User: What is the target?

Expert: A HEPN domain-containing protein from Pseudomonadota, possibly just one domain of it. The site is mostly helical, mixing charged side chains with leucines.

User: Here are the sequences.

Target: MTPALEEAHRLLRLALRDQDTFDLLRPLPKASVAALGFHAQQAIEKALKAVCVRRSMEVRRTHDLAALAHALLEDGVALPVSVDEFRTLNPFAVEYRYDDEIASSMTREDLDGLLSPVLSWAKQQLES

Starting minibinder: MLSSEEKDKIVEEIAKKIFEKGKEKLLDSYVKKALSDEFDYGELAMEFANEAMSYEEVEELLDEVEDEEEKEELFDEILDAHLHDAIKELQ

The two are predicted to dock like this:
């Protein structure tokens, strides 16, 4: 409808594609947590950016999910998980991939526990 | 700045050209790394970028995008589309 609304829905569609990739990999016993984490991080990043665009916020070119989440909080948006929970996914982003201490503790169940509620929340945000 | 429709068209066209010319290299690398503890997106993205930009048609389409940050985002979208298709074919 509006250009901002169209772009927000495009970004959400791209986020849902990353979630689908995650779901395709998840049942494979040999699928690495690193690959799963990357796609979860990408899906959530695109979902957060979609909500930013829907709200006419400037979208920063960053992989720092905590920074995106903070910007939404400052704009008065209630988040589905805490800023600290978003930060746990940063080690899977390209810029932070060498921080082994955080990335080594997450399971694929932990990743899905963040991914599902964030994507559901983003869908609701774009509907309102 | 490109519209949503323009972005989708560029991504679709480039992903199609890369699929025709280089799918097997990227698929093999991604699958090997994704199904092991050795996944490294940075290495995969660099391999993909080197392969994609070796195709004149891809280079020409991306050179039409004046904003370097927008070009990088489109490049990431193209890679993501290709990876999704690659994993779907494992099913």
């Amino acid at each position: 409808m509006t250009p901002a609304l169209e772009e927000a829905h495009r970004l959400l569609r791209l986020a849902l594609r990353d979630q689908d990739t995650f779901d395709l990999l998840r049942p494979l016993p040999k699928a690495s947590v690193a690959a799963l984490g990357f796609h979860a991080q990408q899906a959530i990043e695109k979902a957060l950016k979609a909500v930013c665009v829907r709200r006419s916020m400037e979208v920063r070119r960053t992989h720092d999910l905590a920074a995106l989440a903070h910007a939404l909080l400052e704009d008065g948006v209630a988040l589905p998980v805490s800023v600290d929970e978003f930060r746990t996914l940063n080690p899977f982003a390209v810029e932070y991939r060498y921080d082994d201490e955080i990335a080594s503790s997450m399971t694929r169940e932990d990743l899905d526990g963040l991914l599902s509620p964030v994507l559901s929340w983003a869908k609701q945000q774009l509907e309102s | 700045m490109l519209s949503s429709e323009e972005k989708d068209k560029i991504v679709e066209e480039i992903a199609k050209k890369i699929f025709e010319k280089g799918k097997e290299k990227l698929l093999d690398s991604y699958v090997k790394k994704a199904l092991s503890d050795e996944f490294d997106y940075g290495e995969l993205a660099m391999e993909f970028a080197n392969e994609a930009m070796s195709y004149e048609e891809v280079e020409e389409l991306l050179d039409e995008v004046e904003d370097e940050e927008e070009k990088e985002e489109l490049f990431d979208e193209i890679l993501d589309a290709h990876l999704h298709d690659a994993i779907k074919e494992l099913q």

How are its mutations judged?

Expert: Each candidate is compared with the working design, initially this minibinder, and replaces it only if better. All structures and changes in binding are predicted, not measured.

User: Is binding stronger or weaker with Y30D and K88R?

Expert: Neither; it is predicted to be about equal, so neither mutation is kept. In helix 1, Asp30 loses the tyrosine's hydrogen bond to target His39. In helix 4, Arg88 retains contact with target Leu24 and adds a salt bridge to Asp20. The pose shifts, and gains may offset losses.

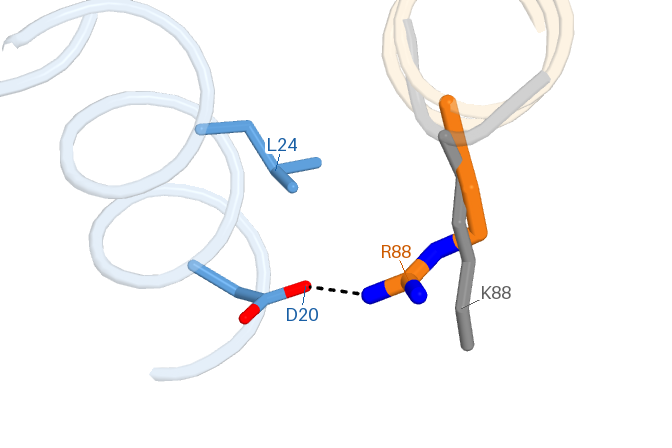
K88R near target Asp20 and Leu24, with the old side chain gray, the new one orange and target residues blue. These views use one predicted model apiece and draw its polar contacts as dashes; the description keeps to bonds found in a majority of the models.

User: How would you characterise the impact of D40S and K88Y?

Expert: The modelled bound state is greatly destabilised. Loop residue 40 loses only a glancing contact with target Tyr98, and Tyr88 still rests on target Leu24, so the contacts don't explain it.

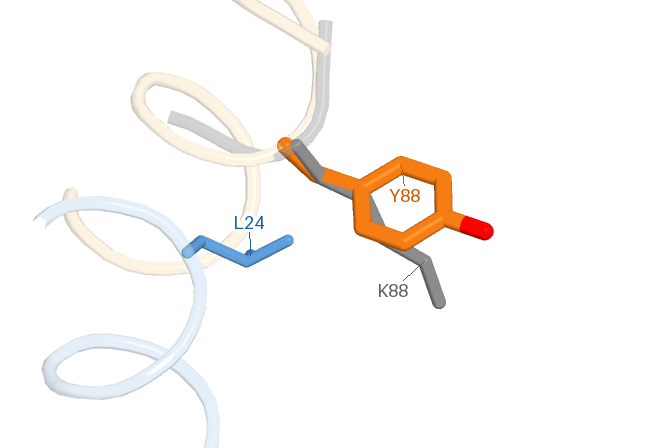
K88Y beside target Leu24.

User: Do E64Q and I87A do anything to binding?

Expert: Yes, they are predicted to strengthen it, and this becomes the working design. Position 64, in helix 3, has no lasting target contact either way. Ala87 keeps target Leu24 but gives up Leu25, while binder Leu83, Leu90 and Gln91 gain contacts. A smaller side chain may let helix 4 settle closer, though neither mutation is tested alone.

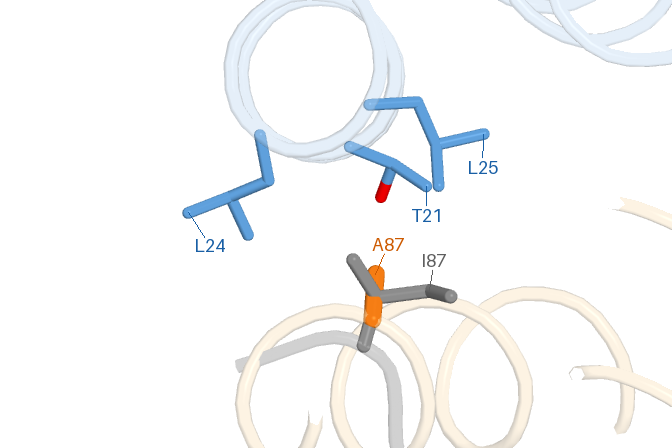
I87A with target Thr21, Leu24 and Leu25.

User: Is affinity likely to rise or fall with E38L and E77A?

Expert: It is predicted to fall sharply, with no reliable binding pose. Loop residue Glu38 has no stable target contact, but Glu77 in helix 4 pairs with target Arg10, packs against Leu14 and hydrogen-bonds through its backbone to Arg17. Alanine cannot form that salt bridge, a plausible cause.

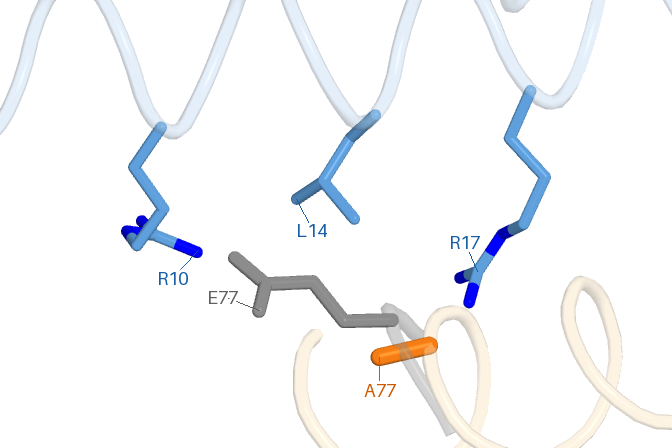
E77A with target Arg10, Leu14 and Arg17.

User: In what direction, if any, do S4G and A34E move binding?

Expert: Far downward, in the prediction. Both sit in helix 1. Gly4 loses serine's contacts with target Glu6 and Glu7, making a backbone hydrogen bond to Arg10 instead, while Glu34 only grazes target Lys30. The pose shifts, and binder Lys7 loses its salt bridge to target Glu7. Glycine's flexibility may loosen the helix.

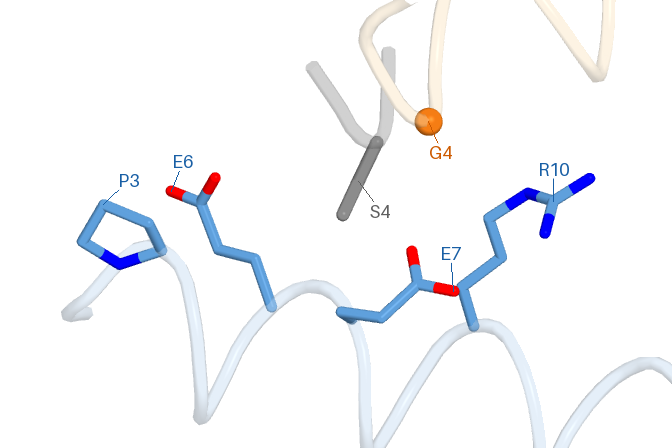
S4G with target Glu6, Glu7 and Arg10.

User: Stronger or weaker with S4A and L35E?

Expert: Stronger, as predicted, and both join the working design. Ala4 gives up hydrogen bonds to target Glu7 but packs against Glu6 and Arg10, and alanine generally favors helices. Glu35 only brushes target Lys30, abandoning leucine's packing around it. Binder Glu72 replaces Glu73 in pairing with target Arg61. Either mutation could be responsible.

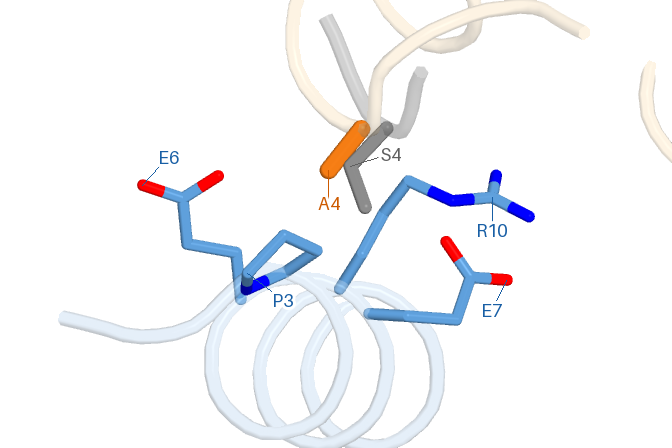
S4A with target Glu6, Glu7 and Arg10.

User: What is the impact of D37G and L83Q?

Expert: The predicted complex is much less stable. Loop residue 37 gains only a faint touch on target Lys30. In helix 4, Leu83 lies against target Phe38 and His39, whereas Gln83 keeps only His39. A polar amide probably suits this aromatic patch poorly.

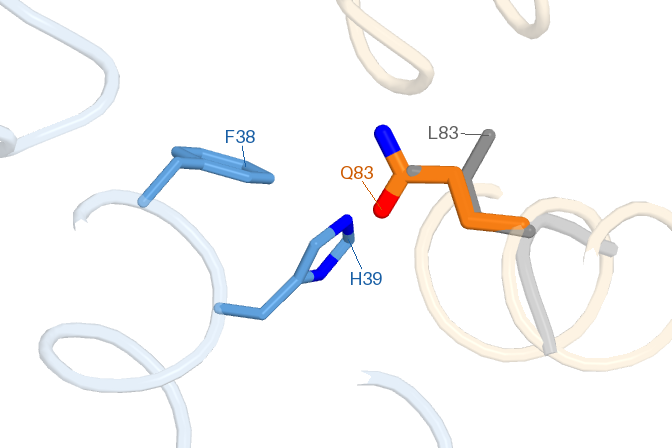
L83Q with target Phe38 and His39.

User: Do S36I and E73I affect binding at all?

Expert: Yes, they greatly weaken predicted binding. Loop position 36 stays uninvolved, and Ile73 in helix 4 loses a marginal contact with target Arg61. The pose shifts, costing binder Glu69 its packing on Arg61 and binder Asp80 its hydrogen bond to target Gln42. The damage may be indirect.

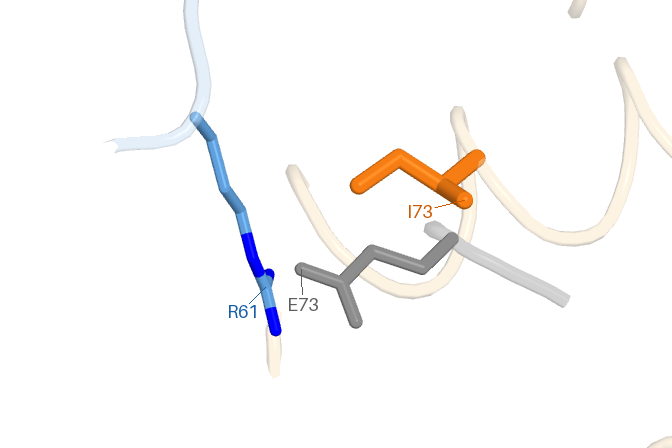
E73I near target Arg61.

User: Would E77Y and Q91M gain or lose affinity?

Expert: They are expected to lose a great deal, and no dependable pose emerges. Tyrosine lacks the charge to pair with target Arg10, and methionine lacks the amide with which terminal Gln91 can hydrogen-bond to target Leu24's backbone. Either loss could matter.

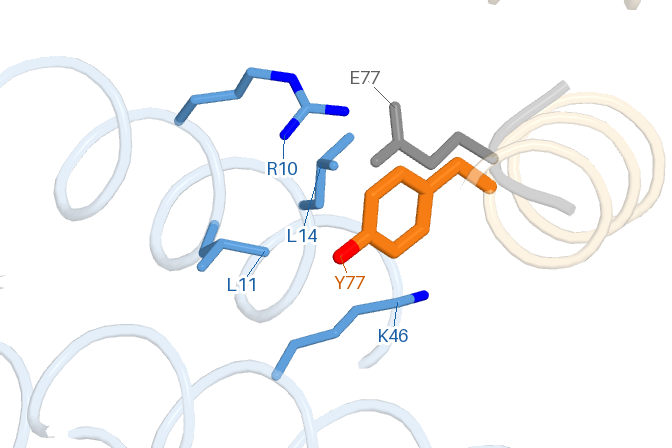
E77Y with target Arg10, Leu14 and Lys46.

User: Which way do D37H and E77S move binding?

Expert: Downward, by prediction. His37 just skims target Lys30. Ser77 retains the backbone hydrogen bond to target Arg17 but loses the Arg10 salt bridge and Leu14 packing. Alongside alanine and tyrosine, this suggests that glutamate's charge and reach matter, although each comes with another mutation.

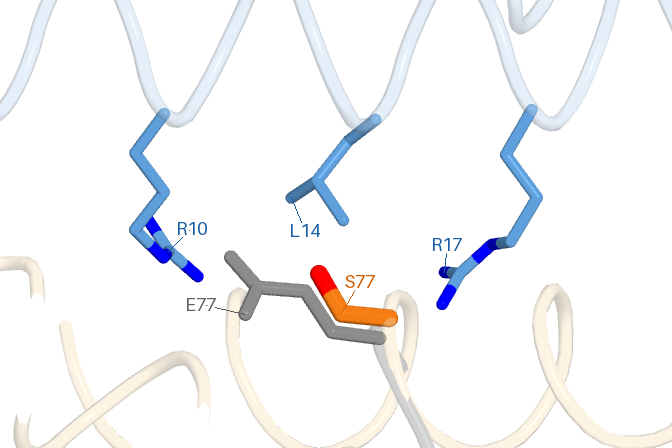
E77S with target Arg10, Leu14 and Arg17.

User: Pick the word for binding with D8F and D80E: stronger or weaker?

Expert: Neither; computed binding is about equal, so the working design stands. Phe8 in helix 1 trades a salt bridge to target Arg13 for packing against it and loses contact with Arg10. Glu80 in helix 4 preserves aspartate's bonds to target Gln42 and Lys46, still near the like-charged Asp18. Binder Glu73 also regains target Arg61, perhaps offsetting the loss.

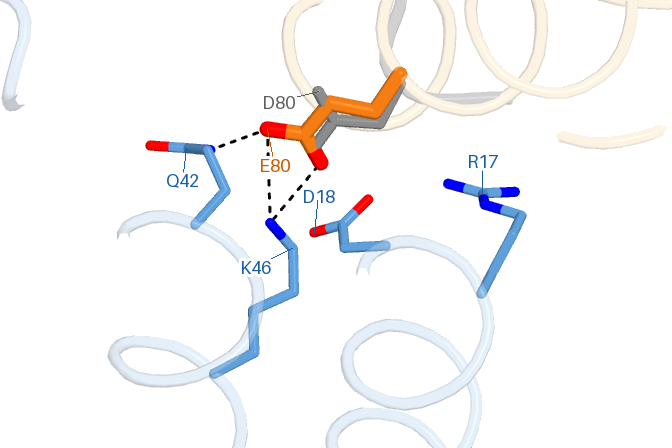
D80E with target Asp18, Gln42 and Lys46.

User: How do H84I and Q91W affect the bound state?

Expert: It is strongly destabilised in the prediction, leaving no trustworthy pose. His84 in helix 4 nestles against target Arg17, Asp20 and Thr21 and hydrogen-bonds to Asp20, which isoleucine's side chain cannot do. Bulky Trp91 may also fit poorly beside target Leu24.

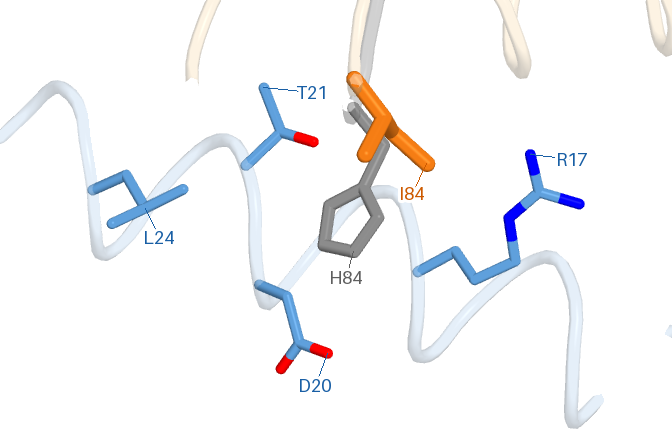
H84I with target Arg17, Asp20, Thr21 and Leu24.

User: Do L83H and H84R change binding?

Expert: Yes, predicted binding is far weaker, with no convincing pose. His83 brings polarity to target Phe38 and His39. Arg84 could in principle pair with target Asp20, but it is long and puts positive charge near Arg17, so size and repulsion may both count.

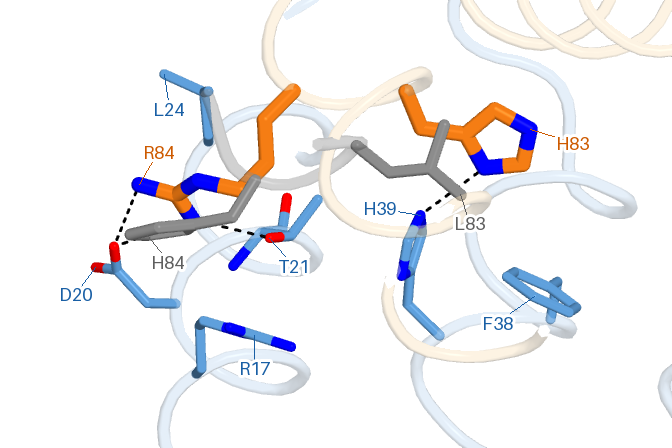
L83H and H84R with target Arg17, Asp20, Phe38 and His39.

User: Assess the affinity with A4N and A34N.

Expert: A large loss is predicted. Asn4 hydrogen-bonds to target Glu7 and still touches Arg10, while Asn34's backbone bonds to target Lys30. But the pose shifts, and binder Lys7 loses target Glu7 and Arg10. The new bonds apparently fail to compensate.

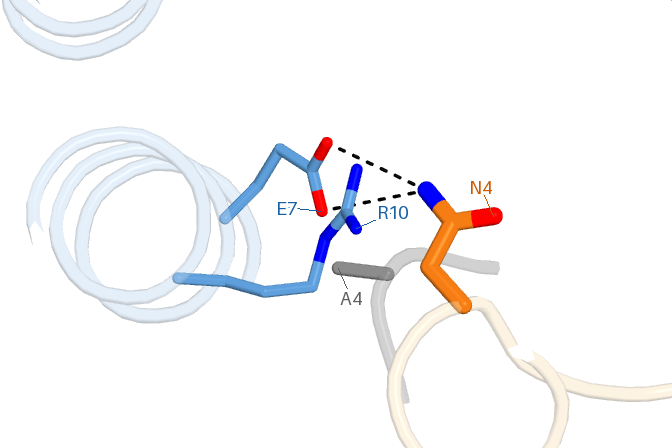
A4N with target Glu7 and Arg10, the old binder overlaid on the new pose.

User: Where do Y30E and F39W take binding?

Expert: Steeply downward, as modelled. In the working design, neither position holds a steady target contact. Glu30 adds none, and Trp39 in the loop leans on target Lys30. These contacts leave the drop unexplained.

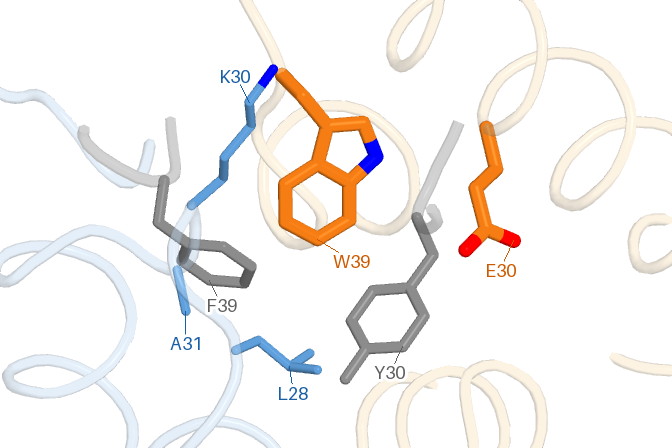
F39W and Y30E near target Leu28, Lys30 and Ala31, the old binder overlaid on the new pose.

User: Is binding stronger or weaker with E38L and H84A?

Expert: Much weaker, by prediction. Leu38 gains contact with target Asp100, but Ala84 keeps only target Arg17, losing Asp20 and Thr21, and binder Ala87 leaves target Leu24. Histidine's compact polar ring may fit where alanine, isoleucine and arginine do not, though E38L could contribute here.

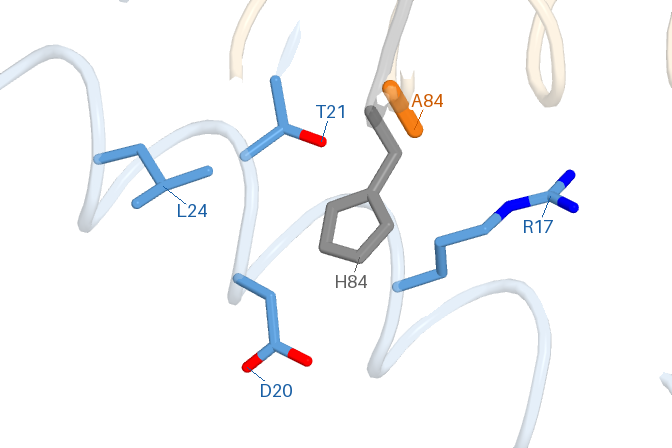
H84A with target Arg17, Asp20, Thr21 and Leu24.

User: How would you characterise the effect of D8E and F39L?

Expert: The modelled bound state is essentially unaltered, and neither is carried forward. Glu8 preserves the packing on target Arg10 and the salt bridge to Arg13, as suits another acid. Leu39 only grazes target Lys30.

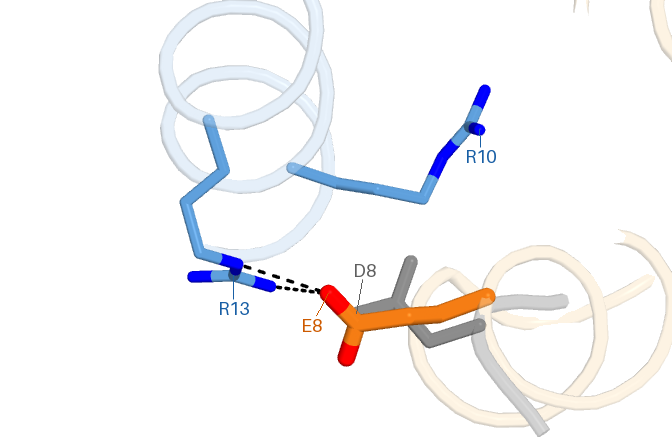
D8E with target Arg10 and Arg13.

User: Do E35A and D40N do anything to binding?

Expert: Yes, they are expected to weaken it. Ala35 packs on target Lys30, which glutamate only brushes, and position 40 remains without a stable contact. Both remove negative charge, which might matter near a basic surface, but the contacts offer no clear explanation.

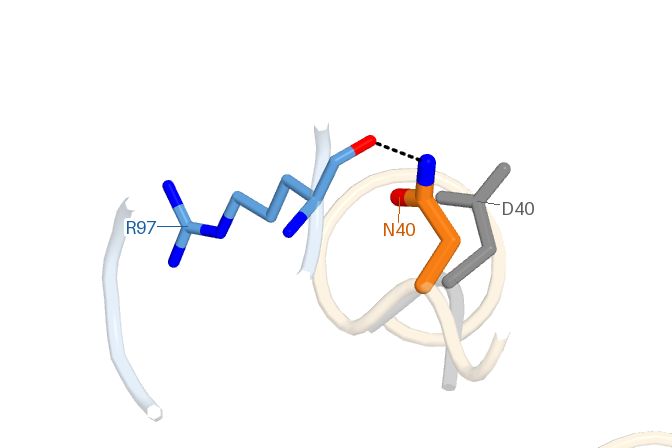
D40N near target Arg97.

User: Which design is best overall?

Expert: The one carrying S4A, L35E, E64Q and I87A. Its predicted binding is far better than the starting design's, with a confidently modelled interface.

Final sequence: MLSAEEKDKIVEEIAKKIFEKGKEKLLDSYVKKAESDEFDYGELAMEFANEAMSYEEVEELLDQVEDEEEKEELFDEILDAHLHDAAKELQ

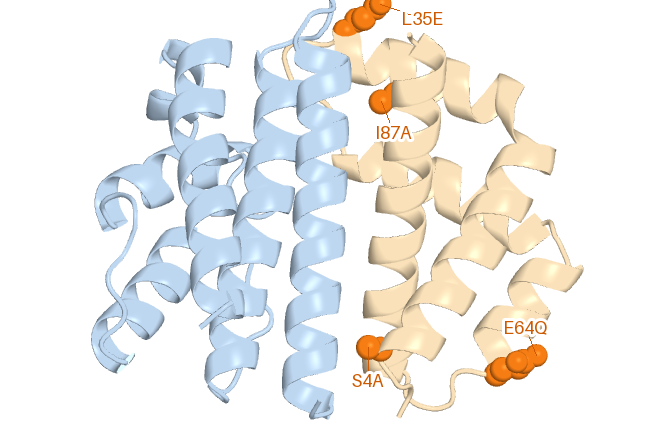
The final complex, with the target pale blue, the binder pale orange and side chains that differ from the start as orange spheres.

User: What does this target want from a binder?

Expert: The predictions favor an interface carried by helix 4: glutamate at 77 for target Arg10 and Leu14, either acid at 80 for Gln42 and Lys46, leucine at 83 for Phe38 and His39, and histidine at 84 for Asp20 and its neighbours. Binder Ala87, Lys88 and Gln91 cover target Leu24, while binder Glu69 and Glu72 meet target Arg61. In helix 1, they favor alanine at 4, with Lys7 pairing with target Glu7; position 8 tolerates either acid or phenylalanine.

They disfavor removing the charge at 77, polar residues at 83, replacing His84 and large hydrophobic residues at 91. Changes across binder positions 30 to 40 also often accompany losses despite sparse contacts. Because the mutations come in pairs, each single-position preference remains an inference.